The target is uteroglobin from Pecora: MKLTIAFALVTLTLFCRPASTEVCPSLLYALGNLLIGTPSSYEAALEPFSPDEDMKEATRQLKELIDTLSPKAKDSVLQLMGKIVQSPECA

The starting design is a 63-residue minibinder: PSFLIEIAKKKLNGIYTGIIEAIALLRNNGASEKAQKRTALRSVKEMVETAEVMLELIDAEQQ

Here is the predicted structure of the unmutated complex.
């Protein structure tokens, strides 16, 4: 059984589930910690999704790459996240 | 302004989850660490470029 597919489906379900307000906290939490968090804070941000060992290693490799990017390269993503947070749909 | 924000949310979510799934699949198939990092780098560049486009569109709408 391909556990990564099963976890991806669970992840998509959680991200697509409208809470009492919005789904934006889940997106912002993961992406924010990926871009400006520490490796440990990023792994903690993913804990609610119960990632298996393959998923943990995949996200760890992604975090390492992101941390090598210049602040300028990350700036556009961070500014877009700011616009999303300020929108009425995410408040 | 909500229509562009919803598109941006969906694009970022899709790119992020796609990157994680692609790396995990490559690991499961025994791909080299170099191949895994190349795939991750390409996908990160796509995320940055997508963010630049969406930011321009949103900024233009908010003039």

The site is mostly helical. Target L27, L31, L62, I66, V77 and L80 form a hydrophobic surface, accompanied by polar residues such as D54, Q61, S76 and K83, and the binder lays two helices against it. All structures and effects on binding here are a model's predictions, untested by experiment. Each variant is compared with the baseline, the best design so far.

N13H, in the binder's first helix, leaves the predicted chance of binding about the same. Histidine keeps the contact with target L27 and trades target F15 for C16, exchanging one polar side chain for another without evident benefit.

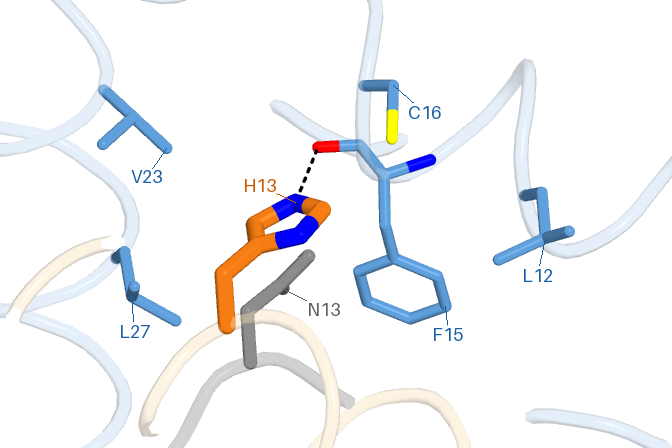
N13H near target F15, C16 and L27, with the old side chain gray, the new one orange and target residues blue. Throughout, dashed lines are the polar contacts of just the one model drawn; the text goes by what most predictions agree on, which may be fewer bonds.

M47F, in the second helix, also makes little difference to the model. Methionine grazes target I66 and V77, whereas phenylalanine rests against V77. Neighboring contacts shift, and the starting design remains the baseline.

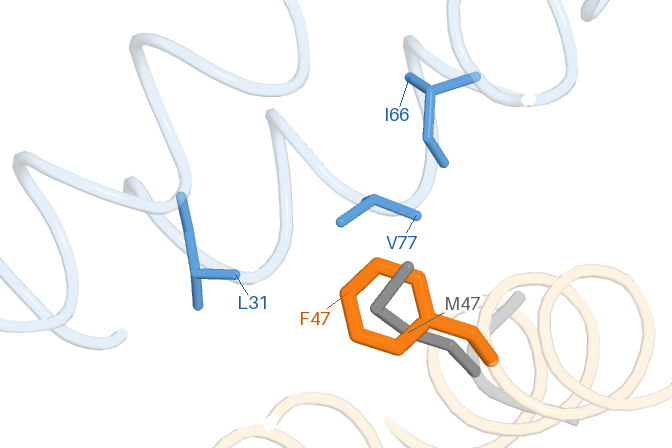
M47F with target L31, I66 and V77.

N13F is more likely to bind, by the model, and becomes the baseline. Where asparagine met target F15 and L27, phenylalanine lies against target C24, L27, L28 and L31. This leucine-rich patch probably suits a nonpolar ring better than asparagine or the more polar ring of histidine.

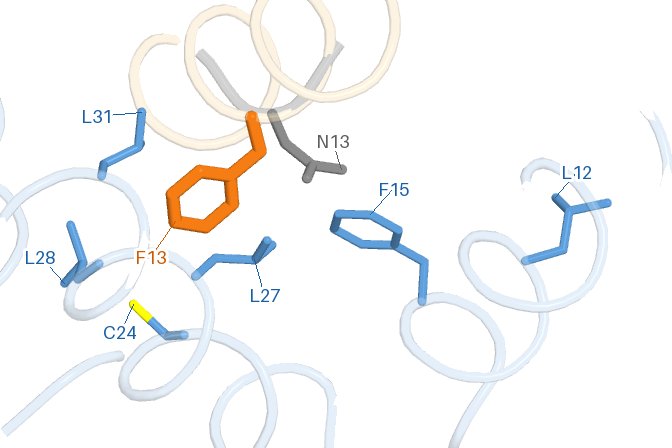
N13F with target C24, L27, L28 and L31.

A8I lowers the predicted likelihood of binding. This first-helix position touches target L80 either way, but binder I5 loses target I84 and binder Q62 loses its hydrogen bond to target K83. The branched side chain may nudge the helices away.

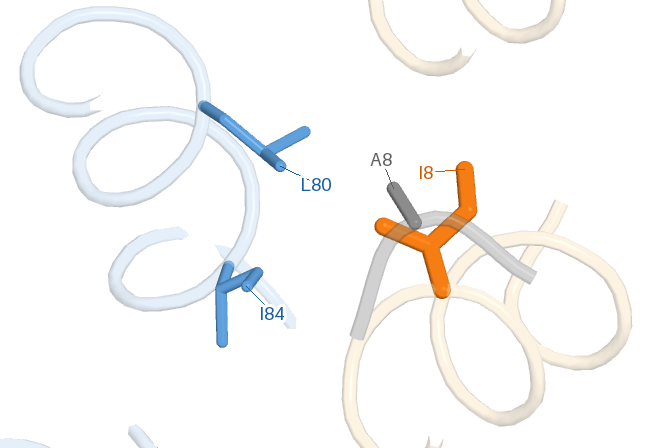
A8I with target L80 and I84.

With A40K, the model finds binding far less likely. The second-helix alanine only brushes target L65, and the variant cannot be placed reliably on the target. A long, charged side chain presumably fits poorly beside that leucine.

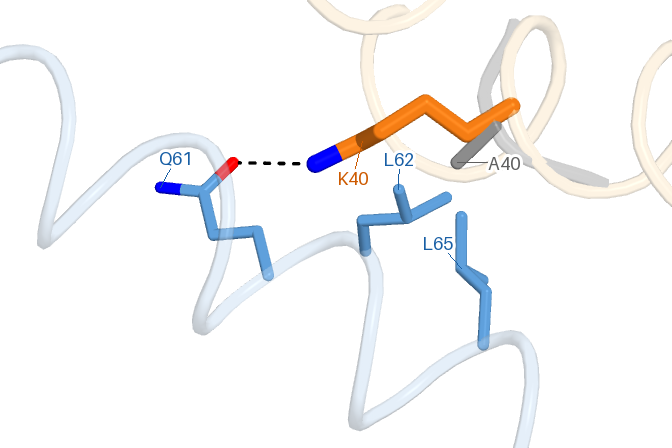
A40K with target Q61, L62 and L65.

V48T is about as likely to bind as the baseline, by the model, and is not kept. Valine skims target A73, S76 and V77; threonine contacts V77 and makes a backbone hydrogen bond to S76. Binder F13 loses target C24, perhaps offsetting the gain.

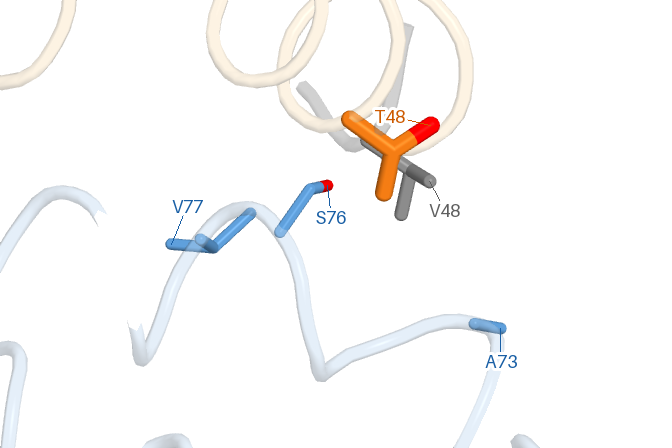
V48T with target A73, S76 and V77.

L55N raises the predicted chance of binding and is carried forward. Leucine, on the second helix, lay against target S76, Q79, L80 and K83. Asparagine hydrogen-bonds to Q79 and K83 and to the backbone of S76 and L80. An amide both donates and accepts hydrogen bonds, which seems to suit this partly polar patch, even though binder Q62 loses its bond to target K83.

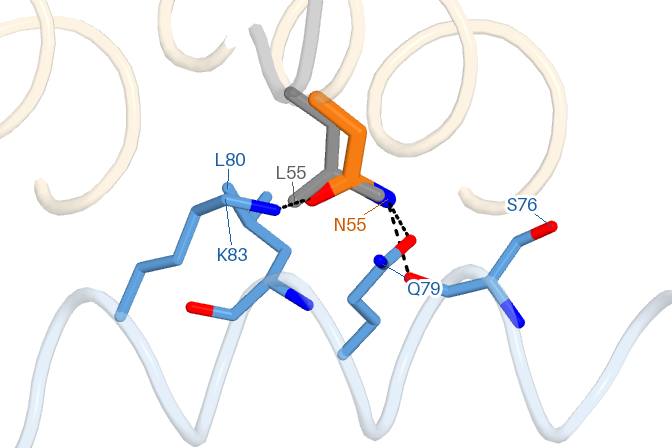
L55N with target S76, Q79, L80 and K83.

R27Y is less likely to bind, according to the model. Both side chains reach from the first helix to target E57, so the contacts do not explain the drop. Losing a positive charge beside an acidic residue may matter.

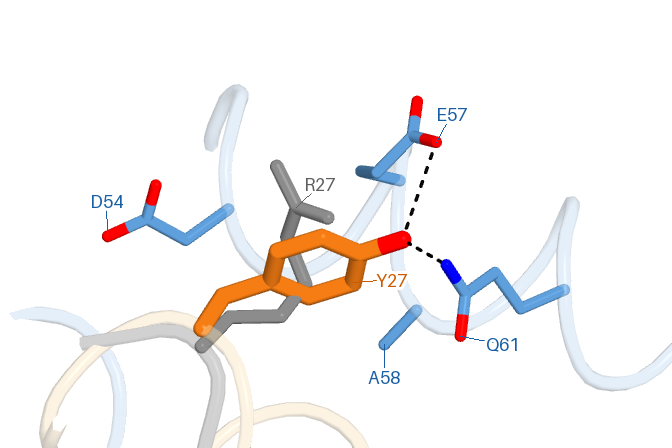
R27Y with target D54, E57, A58 and Q61.

I20V leaves the prediction essentially unchanged, and the baseline stands. Isoleucine, on the first helix, touches target F7, M55, A58, T59 and L62, while valine retains only T59. Some of that packing is apparently dispensable.

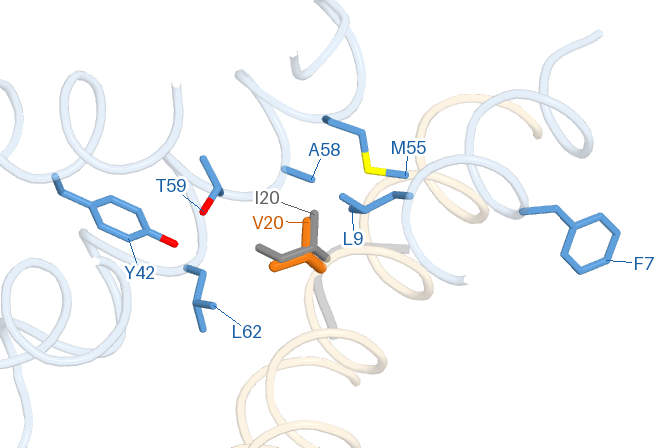
I20V with target F7, M55, A58, T59 and L62.

A8M makes binding far less likely in the model. Alanine's contact with target L80 disappears, methionine finds no stable partner, and binder I20 loses target L62. Taken with A8I, this suggests that the position needs a small side chain.

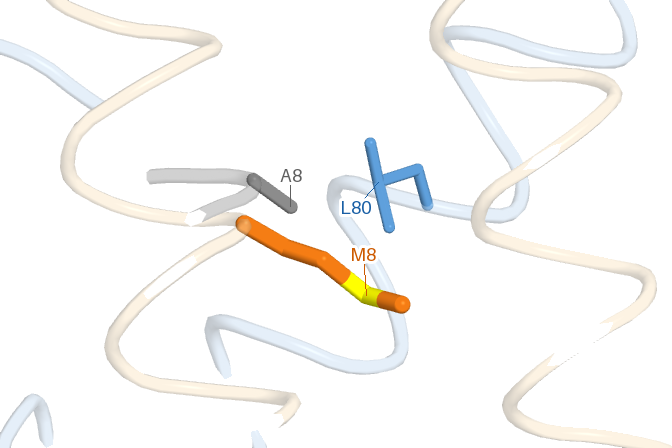
A8M with target L80.

N28W+M47W has no clear effect on predicted binding, and neither mutation is kept. Binder residue 28 goes from grazing target L3 and D54 to resting on target M1 and K2. Binder W47 adds target L31, L34 and I66 to methionine's contact with V77. The wider packing brings no net benefit, though the two mutations could mask each other.

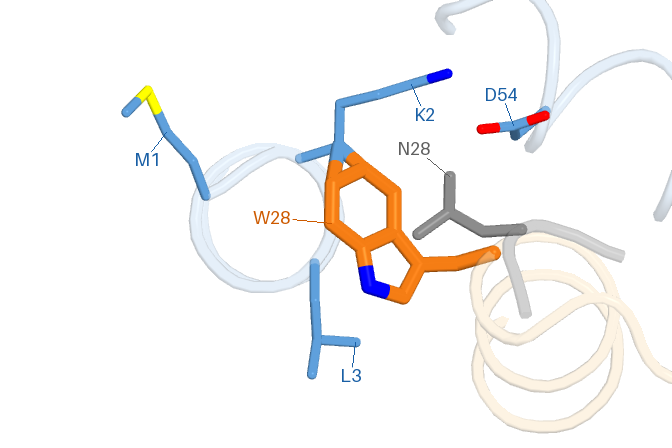
N28W with target M1, K2, L3 and D54.

K10E is more likely to bind, by the model, and joins the baseline. The first-helix lysine scarcely reached target F15, and glutamate has no consistent partner in this variant, so direct contacts offer no explanation. The benefit may come from altered charge or shifted packing: binder L12 gains target L80 and I84, while binder I5 loses I84.

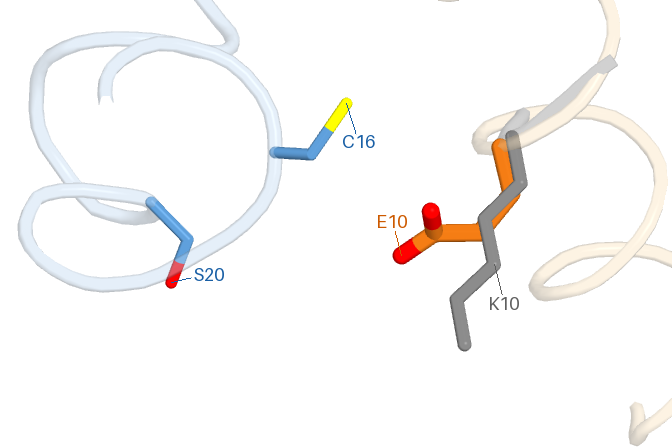
K10E with target C16 and S20.

For E21S+A51K, the predicted chance of binding falls sharply. Binder E21 only skirted target T4, whereas binder A51 sat against target S76, V77 and L80. The variant yields no reliable complex. Lysine in that close-packed spot is the likelier cause, but the pair does not isolate it.

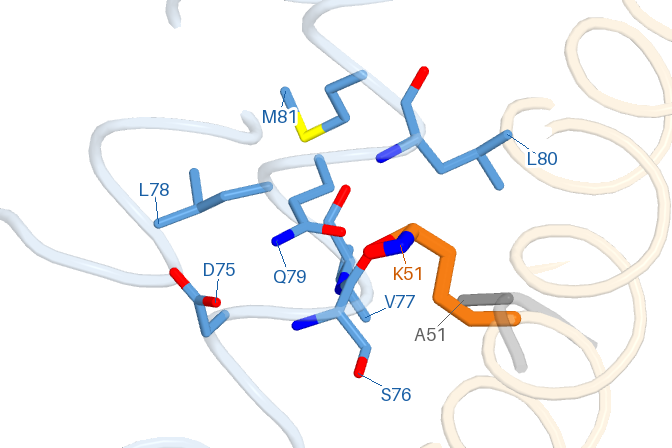
A51K with target S76, V77 and L80.

The model rates V44K far less likely to bind. Lysine keeps the second-helix valine's contacts with target L65, I66 and L69 and adds a hydrogen bond to target T68. The cost of placing a charge among hydrophobic residues probably outweighs that bond, and binder L12, I19 and M47 each lose packing.

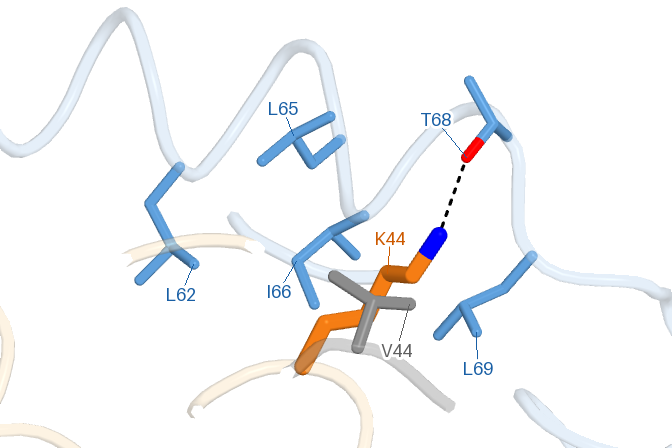
V44K with target L65, I66, T68 and L69.

A51Y greatly reduces the modelled likelihood of binding. Tyrosine retains target V77 and L80 but loses S76, and binder M47 leaves target V77. The ring may be too bulky for the second helix to sit properly.

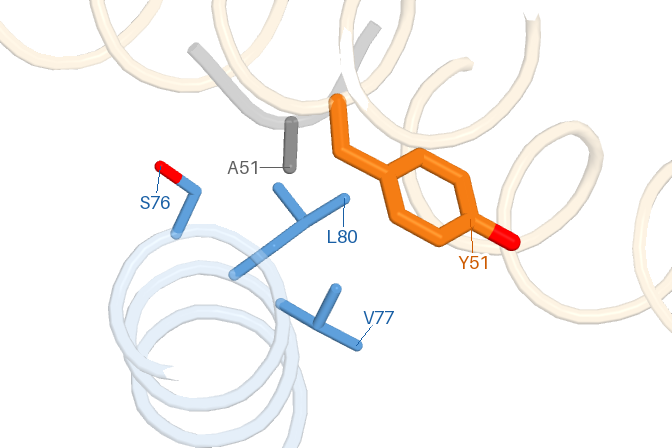
A51Y with target S76, V77 and L80.

A51G is also less likely to bind, by the model, though the drop is smaller. Glycine loses target V77 and only grazes target S76 and L80. Alanine's methyl group appears to fill a space too small for tyrosine, and alanine also favors a helix more than glycine does.

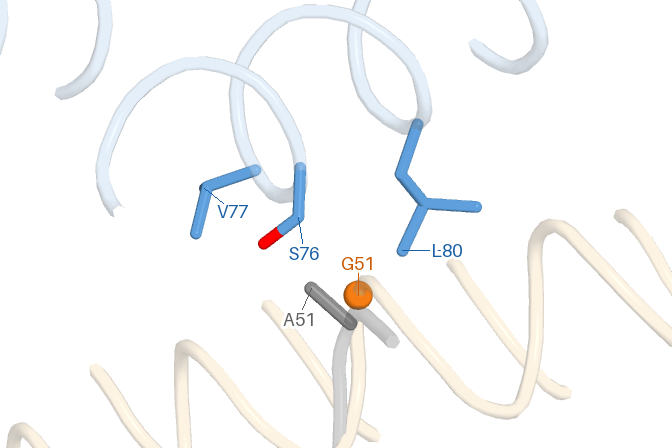
A51G with target S76, V77 and L80.

With Y16I, predicted binding becomes far less likely. From the first helix, tyrosine spans target L27, L31, L34, Y42 and L62 and hydrogen-bonds to Y42. Isoleucine reaches only L31, suggesting that hydrophobicity alone cannot replace the ring's reach and its hydroxyl group.

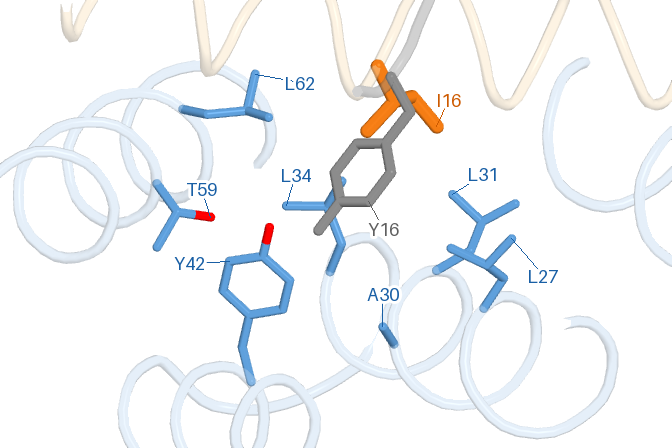
Y16I with target L27, L31, L34, Y42 and L62.

I19A+N28K is more likely to bind, by the model, and both mutations are kept. Binder A19 touches target L62, as isoleucine did. Binder K28 forms salt bridges with target D52 and D54, where asparagine hardly reached D54. Nearby, target L62 exchanges binder I20 for I23. Charge pairing is a plausible explanation, but neither mutation is tested alone.

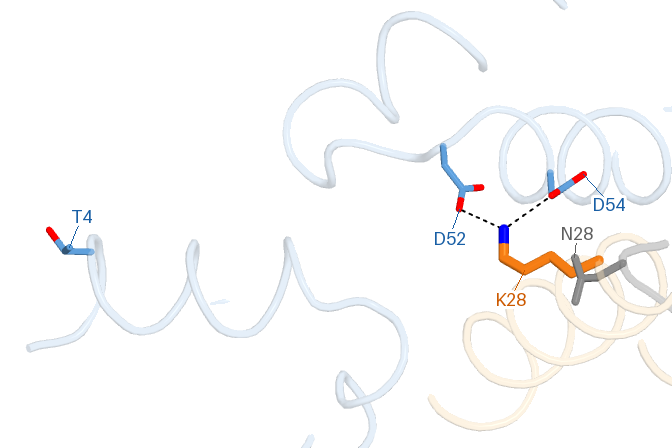
N28K with target T4, D52 and D54.

The best design, K10E+N13F+I19A+N28K+L55N, is predicted to be far more likely to bind than the start: PSFLIEIAKEKLFGIYTGAIEAIALLRKNGASEKAQKRTALRSVKEMVETAEVMNELIDAEQQ

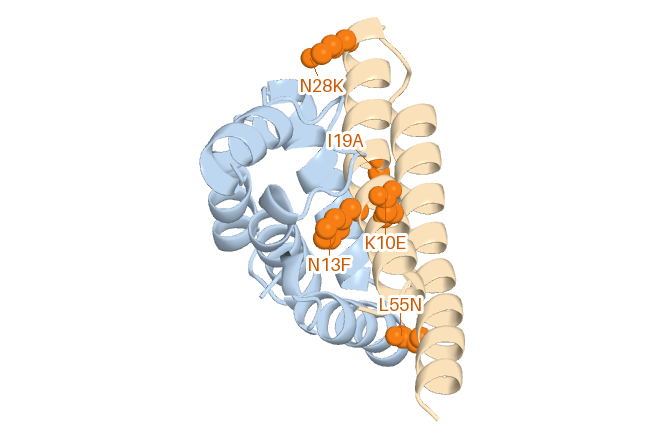
The final complex, with the target pale blue, the binder pale orange and side chains that differ from the start as orange spheres.

Against this target, the predictions favor a hydrophobic center with polar edges. On the binder's first helix, F13 covers target L27, L28 and L31, and Y16 combines broad packing with a hydrogen bond to target Y42. On the second, nonpolar V44 meets target L65, I66 and L69, while binder N55 supplies hydrogen bonds around target Q79 and K83. Alanine is the best residue tried at binder positions 8 and 51, both against target L80.

At the edges, the favored design pairs opposite charges: binder R27 and K28 face the acidic patch around target D54, binder D59 meets target K83, and binder E10 reaches target R17 in the final complex. The predictions argue against bulk at binder positions 8 and 51, glycine at 51, lysine at 40 or 44, isoleucine at 16 and tyrosine at 27. Larger aromatic residues at binder position 47 add contact without a predicted advantage in the variants tried.